How changes to a minibinder affect its predicted fit to a YraN family protein

Target, a YraN family protein from Candidatus Paracaedibacteraceae bacterium 'Lake Konstanz' (possibly one domain of it): MQGESVALAFLNLHGYHILAKRYRTPYGEIDIIARYETMIVCVEVKTRSTLNASLHAIQVRQQERIMNAYLHFIQSFPDYANDAVRFDVIVCAPNSKPLHIKNAFEANHD
Starting binder, a 67-residue minibinder: MRRPLTPFERFALAAYRRFRARNGPDADPADVPFSSADPDDPFFLPPFPAGNRLLRRLAVRVLRRLL

Backbone model:
């Protein structure tokens, strides 16, 4: 089972409604787009050998690509354009529960 | 050669152009308030739950590259 499949199951279990998987555009991509209550959540899935949080940072170039894909998504699906948005990371490692890092682009406090 | 702007590049330039129109031709991209809580703003985006620190950082980076 791929890490993405694990992340999808994890999100469904925790009350997220999946809107898109592997959303690809000419300018960027998002692994999972989901809705939580009234919020759009764009998720990057990382597969790692361990859950070391210091290894889960997303490079600025990748953050730009995710932002471009999100903007493309709300242009294509304007009913979601007024919902708040959050950018998360889910880290999958063997024999561990997924680590869900909310606001991953903004929440690096270490 | 010119290439099509990305959606984010278009957003950032539009916000900068509005800021420059109000603040003059020497307006600094770093001073642009990329927070948009005004639903009447034609470039309105919903607020991020943690504020717009990501949006601002990415937009300034893009503007420095384009300008």
């Amino acid at each position: 089972m791929q890490g993405e499949s694990v992340a999808l199951a994890f999100l469904n279990l925790h009350g997220y409604h999946i809107l898109a998987k592997r959303y690809r555009t000419p300018y960027g991509e998002i692994d999972i787009i989901a809705r939580y209550e009234t919020m759009i959540v764009c998720v990057e899935v990382k597969t790692r050998s361990t859950l070391n949080a210091s290894l889960h940072a997303i490079q600025v170039r990748q953050q730009e690509r995710i932002m471009n894909a999100y903007l493309h998504f709300i242009q294509s699906f304007p009913d979601y354009a007024n919902d708040a948005v959050r950018f998360d990371v889910i880290v999958c490692a063997p024999n561990s529960k997924p680590l869900h890092i909310k606001n991953a682009f903004e929440a690096n406090h270490d | 050669m010119r290439r099509p702007l990305t959606p984010f590049e278009r957003f950032a330039l539009a916000a900068y152009r509005r800021f420059r129109a109000r603040n003059g031709p020497d307006a600094d991209p770093a001073d642009v308030p990329f927070s948009s809580a005004d639903p009447d703003d034609p470039f309105f985006l919903p607020p991020f739950p943690a504020g717009n620190r990501l949006l601002r950082r990415l937009a300034v980076r893009v503007l420095r590259r384009l300008l």
The structures and binding outcomes described here are all computed predictions; none has been measured in a laboratory.

1. Could P7W + R10M + F48Y weaken the interaction with the target? Prediction: Yes, it likely weakens it, and by a wide margin, so the starting design remains the incumbent. In that design, P7 on the binder's first helix rests against target residues Y27, N68 and L71, while F48, in the loop before the second helix, reaches M67, V85 and F87. R10 has no steady contact. The model cannot place the variant with confidence, so its new contacts are unknown. One possible reason is that tyrosine brings a polar hydroxyl to F48's largely nonpolar site, but the three changes are not separated.

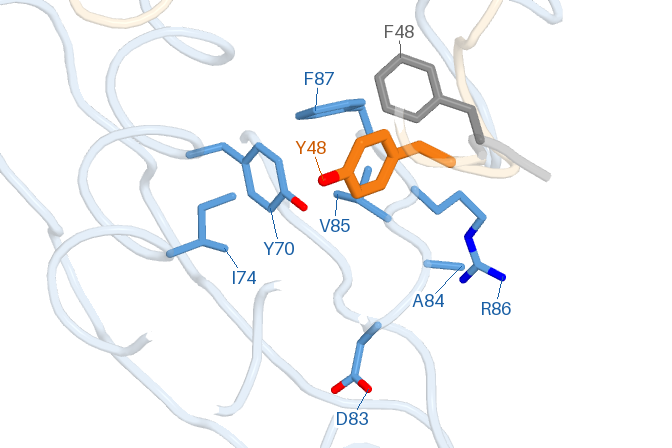
Close-up of F48Y, with the variant laid onto the earlier design's pose: old side chain gray, new one orange, and target residues, including Y70, V85 and F87, blue. Only one of the repeated predictions is pictured each time, with dashes for its possible hydrogen bonds; some don't hold up in repeat predictions, and the text doesn't count them.

2. What does P7L do to binding? Prediction: It weakens binding, plainly though not drastically, and the incumbent stays. This is a single change, so the result belongs to position 7 alone. The incumbent's proline lies against target Y27, N68 and L71 at the start of the first helix. With leucine there, the model gives no reliable placement. Leucine is also nonpolar, so loss of greasy character cannot be the reason; proline's rigid ring may suit this spot better than a flexible chain.

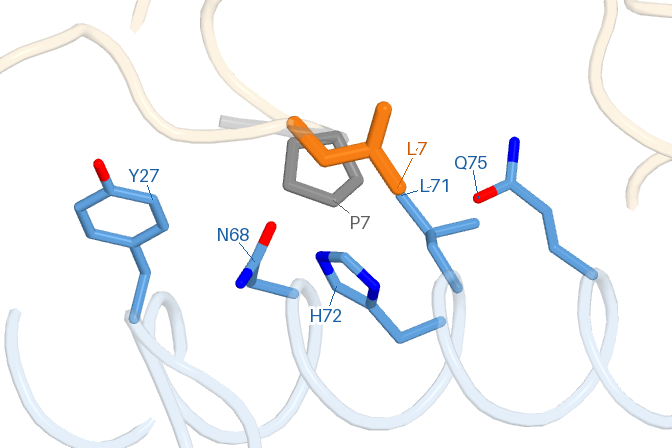
Close-up of P7L beside target residues Y27, N68 and L71.

3. Would you be so kind as to tell me whether the F8V + L55H + R57F variant binds the target more tightly or more loosely than the incumbent does? Prediction: More loosely, unfortunately, and by a large amount; nothing is carried forward. F8, on the first helix, covers target M67 and L71 with its ring, and its backbone hydrogen-bonds to N68. On the second helix, R57 hydrogen-bonds to target Q63, and L55 has no steady contact. The variant's pose is too uncertain to read. Valine is smaller than phenylalanine and has no ring, which may leave M67 and L71 poorly covered, though any of the three changes could be to blame.

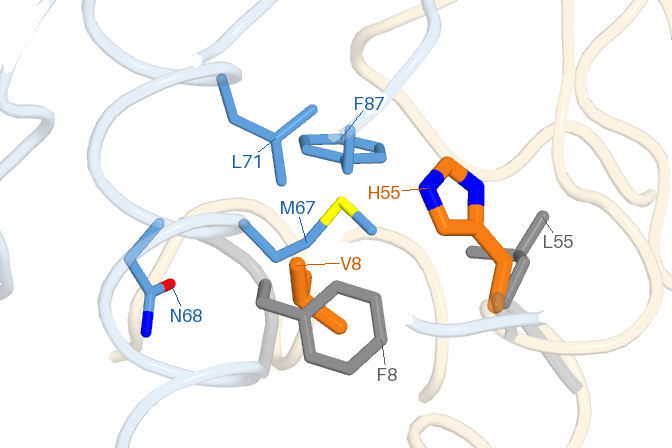
Close-up of F8V and L55H, with the variant laid onto the earlier design's pose, near target residues M67, L71 and F87.

4. Rate P47Q as a modification to the binder's binding. Prediction: Beneficial, most likely, and strongly so; the variant becomes the incumbent, and Q47 is carried forward. In the loop before the second helix, P47 only grazes target A84 and V85. Q47 sits against A81, its side chain hydrogen-bonds to the backbone of A81, and its own backbone pairs with that of V85. Nearby, binder N52 gains a hydrogen bond to target E106. The likely reason is polarity: glutamine's side chain can hydrogen-bond, whereas proline's cannot.

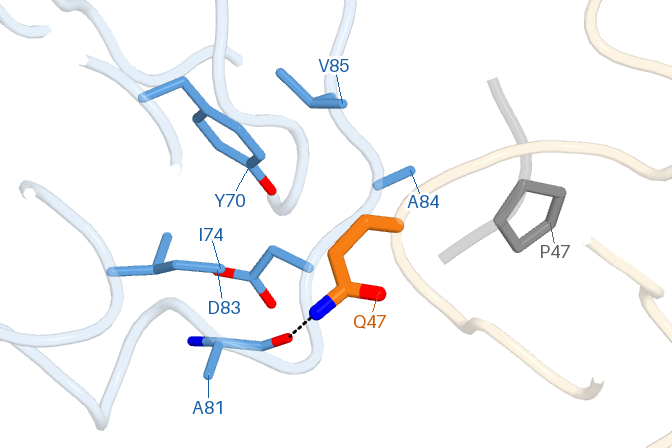
Close-up of P47Q, with the old binder laid onto the new pose, beside target residues A81, A84 and V85.

5. Could N52V + R61I weaken the interaction with the target? Prediction: Yes, it likely weakens it, by a clear but not extreme amount, so the incumbent keeps N52 and R61. N52, in the loop just before the second helix, hydrogen-bonds to target E106; V52 merely brushes it. Further along that helix, residue 61 touches target V60 both before and after. Q47 also loses its contact and hydrogen bond at A81. Valine's nonpolar side chain cannot replace the hydrogen bond to E106, which may contribute, but R61I is not ruled out as a cause.

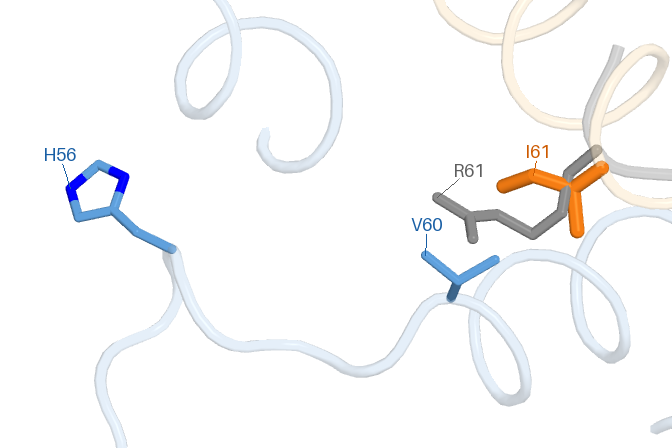
Close-up of R61I beside target residues H56 and V60.

6. What does L5R + L54F + R57Y do to binding? Prediction: It strengthens binding, by a clear margin, and all three changes join the incumbent. L5, in the loop before the first helix, barely meets target Y27, whereas the backbone of R5 hydrogen-bonds to it. On the second helix, L54 touches target F87 and F105, and F54 adds Q63 and M67. R57 gives up hydrogen bonds to Q63 and the backbone of F105; Y57 instead hydrogen-bonds to H56 and rests on V60. Phenylalanine's larger, aromatic side chain may fit the F87 and F105 area better, but the gain belongs to the trio.

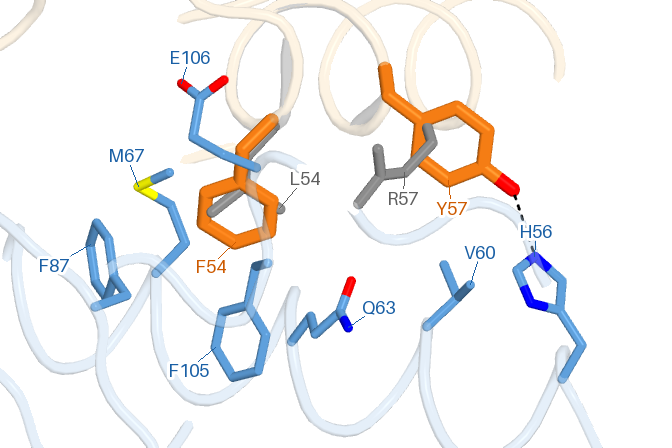
Close-up of L54F and R57Y among target residues H56, V60, M67, F87 and F105.

7. Would you be so kind as to tell me whether the T6S + R56K variant binds the target more tightly or more loosely than the incumbent does? Prediction: More loosely, unfortunately, and much more so; T6 and R56 stay. T6, just before the first helix, touches target Y27 and hydrogen-bonds to N68, and S6 does both as well. Residue 56, on the second helix, has no steady contact in either version. The only listed loss is elsewhere, where binder P46 leaves target N82. These contacts do not explain so large a drop.

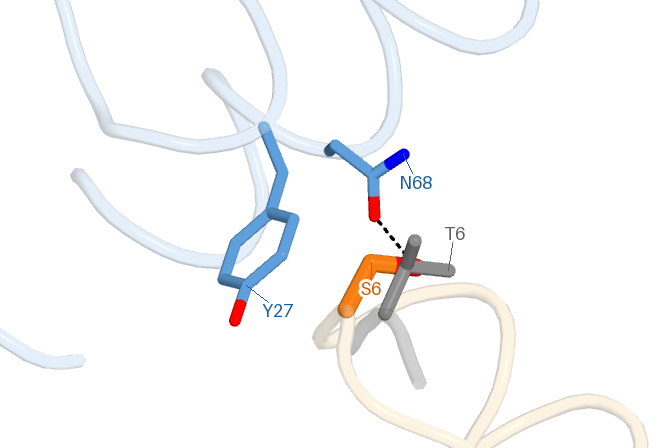
Close-up of T6S beside target residues Y27 and N68.

8. Rate S36P + F54I as a modification to the binder's binding. Prediction: Harmful, most likely, to a moderate degree; the incumbent is unchanged. S36 lies in a loop away from the target, and P36 makes no steady contact either. On the second helix, F54 spans target Q63, M67, F87 and F105. I54 keeps only F105 from that group and picks up E106 and H109. Binder F48 also loses Y70 and F87, and N52 loses its hydrogen bond to E106. Isoleucine lacks an aromatic ring to fill F54's site, a plausible reason, though S36P is not excluded.

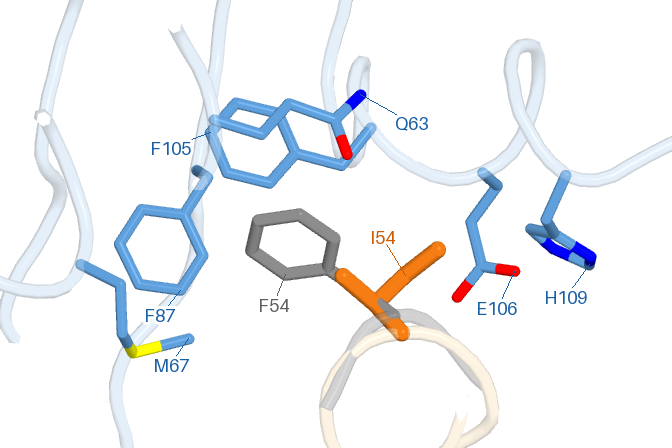
Close-up of F54I among target residues Q63, M67, F87, F105, E106 and H109.

9. Could R5F + F54Y weaken the interaction with the target? Prediction: Yes, it likely weakens it, and heavily, so R5 and F54 remain in the incumbent. R5's backbone hydrogen-bonds to target Y27, while F5 has no steady contact. Y54 looks busier than F54: it keeps Q63, M67, F87 and F105, adds E106 and H109, and its side chain hydrogen-bonds to the backbone of Q63. More contacts therefore do not guarantee a better prediction. The lost bond at Y27 may matter, but the pair is not separated.

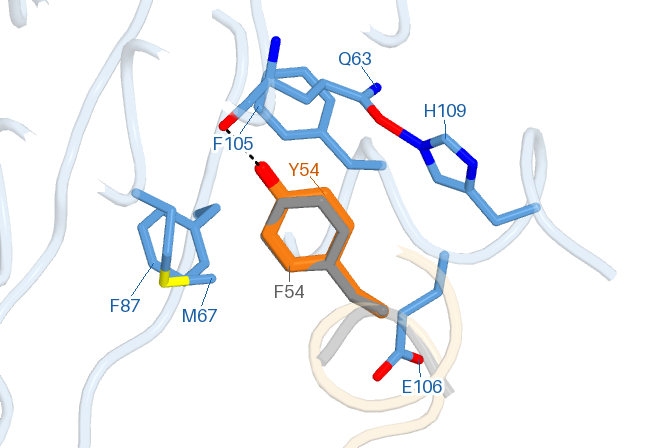
Close-up of F54Y among target residues Q63, M67, F87, F105, E106 and H109.

10. What does F48S do to binding? Prediction: It weakens binding, by a large margin, and the incumbent keeps F48. As the only change, it isolates this loop position. F48 reaches target M67, Y70, V85 and F87. S48 touches A84 instead, and its side chain hydrogen-bonds to the backbone of V85. The disturbance spreads: R5 loses its backbone bond to Y27, P7 leaves L71 and Q47 leaves Y70. Serine is small and polar, so it probably cannot fill the nonpolar space left by the ring, even with a new hydrogen bond.

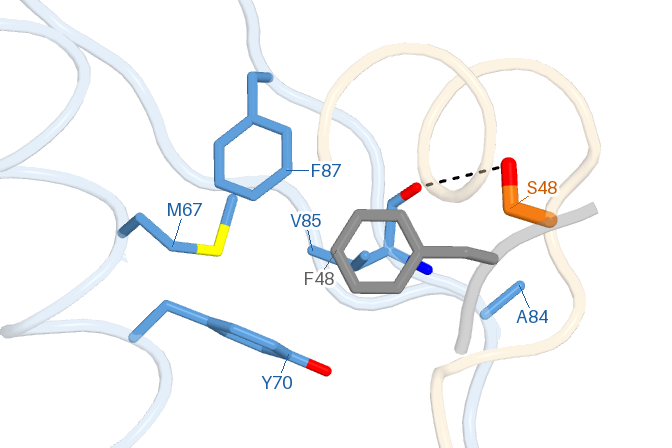
Close-up of F48S among target residues M67, Y70, A84, V85 and F87.

11. Would you be so kind as to tell me whether the P46R variant binds the target more tightly or more loosely than the incumbent does? Prediction: More loosely, unfortunately, and by a wide margin; P46 stays in the incumbent. This too is a single change, in the loop two residues before F48. P46 rests against target N82, and R46 hydrogen-bonds to that same residue. Elsewhere, F48 loses its contact with Y70. Swapping a simple contact for a hydrogen bond would not by itself suggest such a fall, so the contacts leave most of it unexplained.

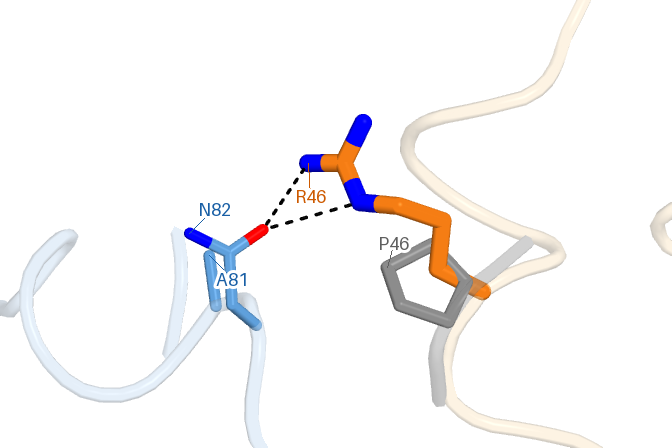
Close-up of P46R beside target residues A81 and N82.

12. Rate P7A + F8A + R65A as a modification to the binder's binding. Prediction: Harmful, most likely, and severely; none of the changes is kept. P7 covers target Y27, N68 and L71. F8 covers M67 and L71, with a backbone hydrogen bond to N68. R65, near the end of the second helix, forms a salt bridge with target E64. The model finds no dependable placement for the variant. Alanine's small, uncharged side chain cannot supply F8's ring or R65's charge, which probably contributes, but the shares of the three are unknown.

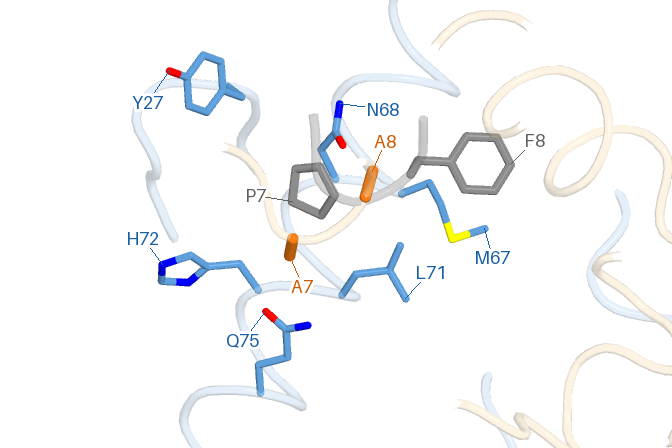
Close-up of P7A and F8A beside target residues Y27, M67, N68 and L71.

13. Could R53Y + L58K weaken the interaction with the target? Prediction: Yes, it likely weakens it, by a large amount, and the incumbent stands. Both residues lie on the second helix. R53 forms a salt bridge with target E106, and L58 rests on Q63, E64 and M67. The variant's pose cannot be trusted, so any replacement contacts are unknown. Tyrosine has no positive charge to pair with E106, one likely cost; the effect of lysine at 58 cannot be separated from it.

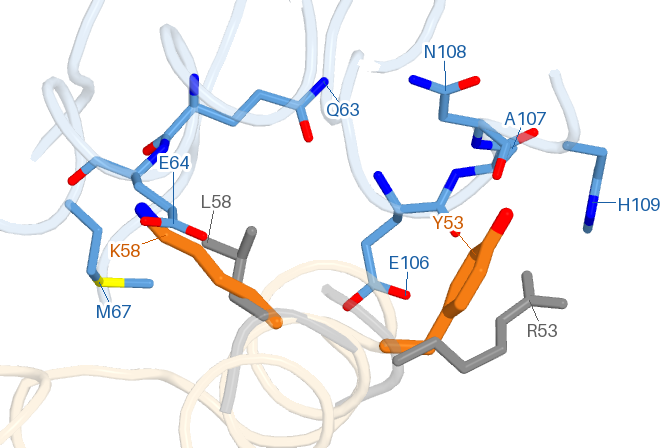
Close-up of R53Y and L58K, with the variant laid onto the earlier design's pose, near target residues Q63, E64, M67, E106 and H109.

14. What does L45F + N52S do to binding? Prediction: It strengthens binding, by a clear margin, and both changes are carried into the incumbent. Residue 45, in the loop before the second helix, has no steady target contact as leucine or as phenylalanine. Residue 52 hydrogen-bonds to target E106 either way, since serine, like asparagine, is polar. Meanwhile Q47 no longer rests on A81, and F48 no longer touches Y70 or F87. The listed contacts do not account for the gain, and neither change can claim it alone.

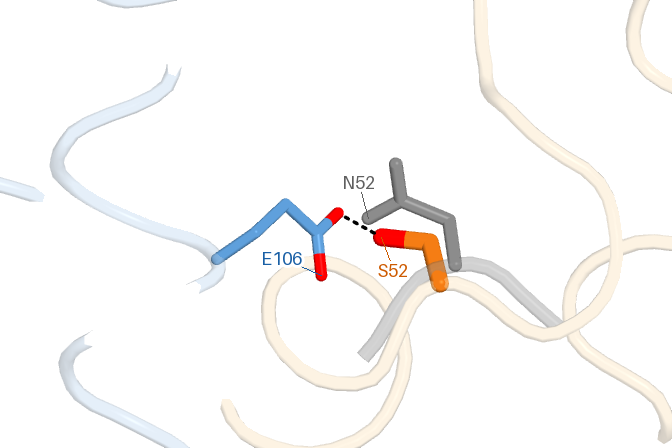
Close-up of N52S beside target residue E106.

15. Would you be so kind as to tell me whether the R5L + F8W + F48Y variant binds the target more tightly or more loosely than the incumbent does? Prediction: More loosely, unfortunately, and by a wide margin; the incumbent keeps all three residues. R5 offers its backbone hydrogen bond to target Y27, F8 covers M67 and L71, and F48 touches M67 and V85. No trustworthy pose emerges for the variant. Tryptophan is aromatic but bulkier than phenylalanine, so it may be too large for F8's place. That remains a guess, because three positions change together.

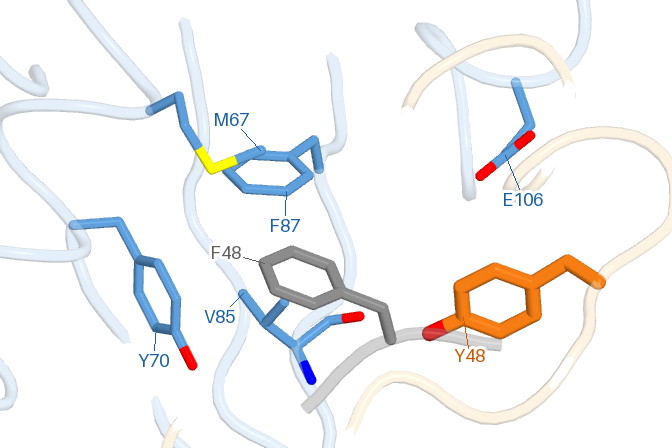
Close-up of F48Y, with the variant laid onto the earlier design's pose, near target residues M67, Y70, V85 and F87.

16. Rate P7E + L58F as a modification to the binder's binding. Prediction: Harmful, most likely, and strongly so; P7 and L58 remain. P7 still lies on target Y27, N68 and L71, and L58, on the second helix, touches E64 and M67. Once more the variant has no pose worth reading. Glutamate puts a negative charge where a nonpolar proline meets L71, a likely mismatch. L58F may also contribute, and this variant cannot tell the two apart.

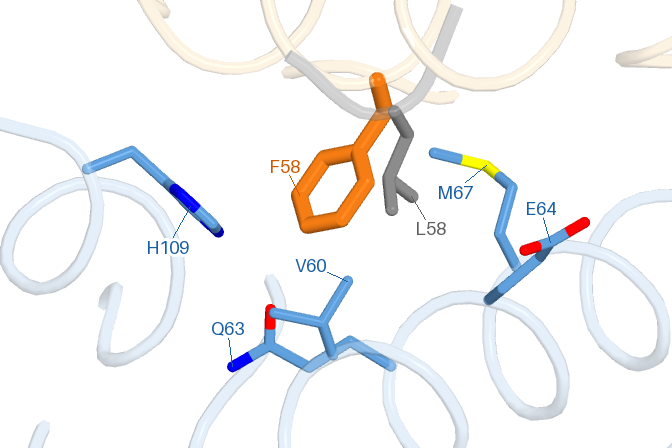
Close-up of L58F, with the variant laid onto the earlier design's pose, near target residues V60, Q63, E64 and M67.

17. Could R53N + L55F weaken the interaction with the target? Prediction: Yes, it likely weakens it, and greatly, so the incumbent is unchanged. In the incumbent, R53 has a backbone hydrogen bond to target E106, touches H109 and D110, and forms a salt bridge with D110. N53 keeps the backbone bond and H109 but loses D110. Residue 55 only skims the target, with or without the change. Q47 and F48 even gain contacts, at I74, A81 and Y70. Asparagine is uncharged and cannot form the salt bridge, a plausible reason, though L55F is not cleared.

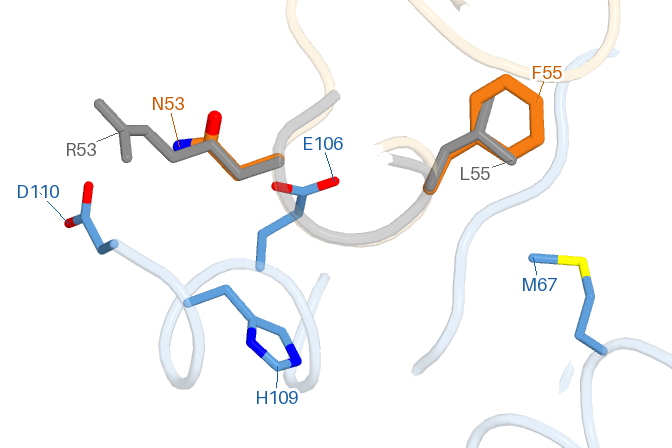
Close-up of R53N and L55F beside target residues M67, E106, H109 and D110.

18. What does F8L + R53A do to binding? Prediction: It weakens binding, by a large margin, and F8 and R53 stay. L8 keeps the backbone hydrogen bond to target N68 but trades M67 and L71 for E64. A53 has no steady contact, so the links to E106, H109 and D110 all go. F45 gains Y70 and L71, while R5 touches Y27 but loses its backbone bond there. Leucine has no aromatic ring and alanine no charge; either lack could matter, and the variant does not say which weighs more.

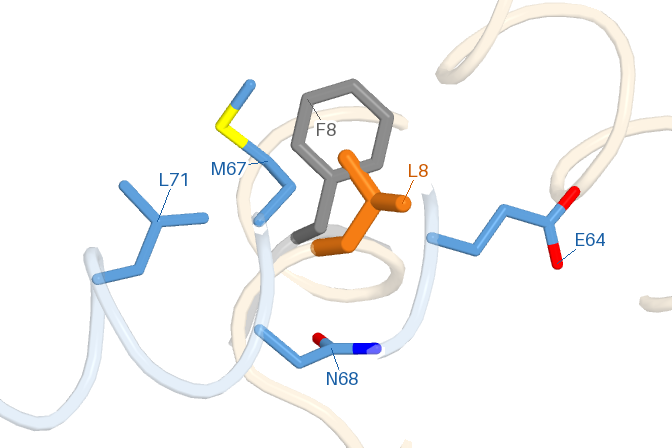
Close-up of F8L beside target residues E64, M67, N68 and L71.

19. Would you be so kind as to tell me whether the F8P + Y57E variant binds the target more tightly or more loosely than the incumbent does? Prediction: More loosely, unfortunately, and by a wide margin; neither change is kept. F8 holds its usual place against target M67 and L71, and Y57, on the second helix, rests on V60 and H109. The variant cannot be placed with confidence. Both changes remove an aromatic ring from a contact site, which may be the shared fault, but their separate effects are unknown.

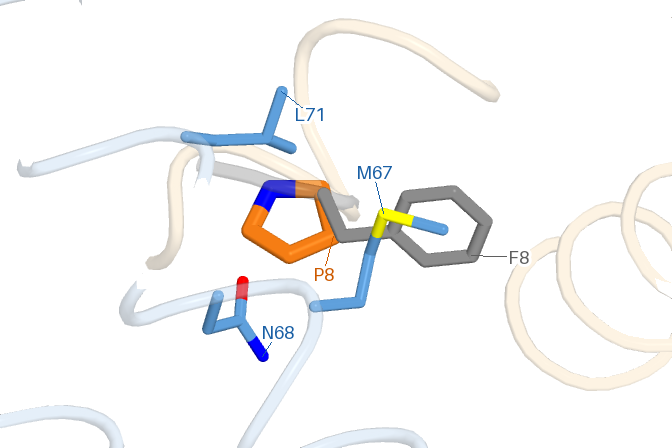
Close-up of F8P, with the variant laid onto the earlier design's pose, near target residues M67, N68 and L71.

The overall best is the variant from trial 14, predicted to bind far better than the starting design. It carries L5R + L45F + P47Q + N52S + L54F + R57Y.
Final design: MRRPRTPFERFALAAYRRFRARNGPDADPADVPFSSADPDDPFFFPQFPAGSRFLRYLAVRVLRRLL

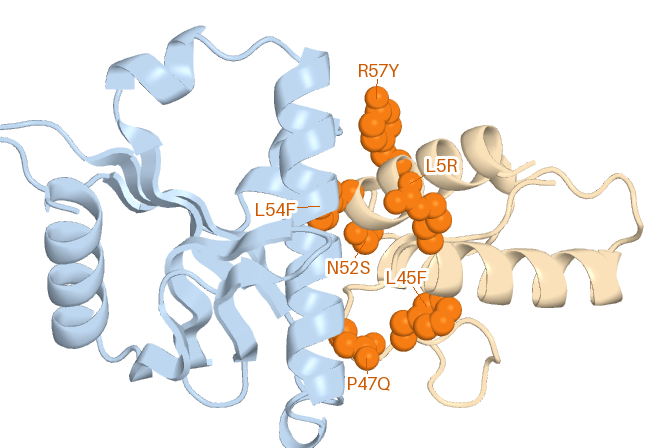
The whole final complex, target pale blue and binder pale orange, with the side chains that differ from the start shown as orange spheres.

What this target wants from a binder, as far as the predictions go

The predictions favor a nonpolar first-helix edge. P7 covers Y27, N68 and L71, and P7L alone is unfavorable. F8 covers M67 and L71; valine, alanine, tryptophan, leucine and proline all appear there in much weaker variants, though always alongside other changes.

In the binder's loop, the predictions favor phenylalanine at 48, facing M67 and V85; serine alone is costly. They favor glutamine at 47, which hydrogen-bonds near A81 and V85 and is the clearest single gain. Proline suits 46 better than arginine. At 52, a polar side chain that can reach E106 looks useful.

On the second helix, an aromatic ring at 54 suits the area around M67, F87 and F105, with phenylalanine the favored choice. Tyrosine at 57, beside V60 and H109, belongs to a successful trio. Arginine at 53 faces the acidic E106 and D110, and R65 pairs with E64. Uncharged replacements at either site appear only in much weaker variants, again never alone.

Best avoided, on these predictions, are small or polar side chains at 48 and the loss of positive charge opposite the target's acidic residues. A negative charge near E64 also deserves caution, since the binder's E9 already sits close to it. Finally, counting contacts is not enough: some weaker variants gain them, and the trial 14 gain comes without an obvious contact to explain it.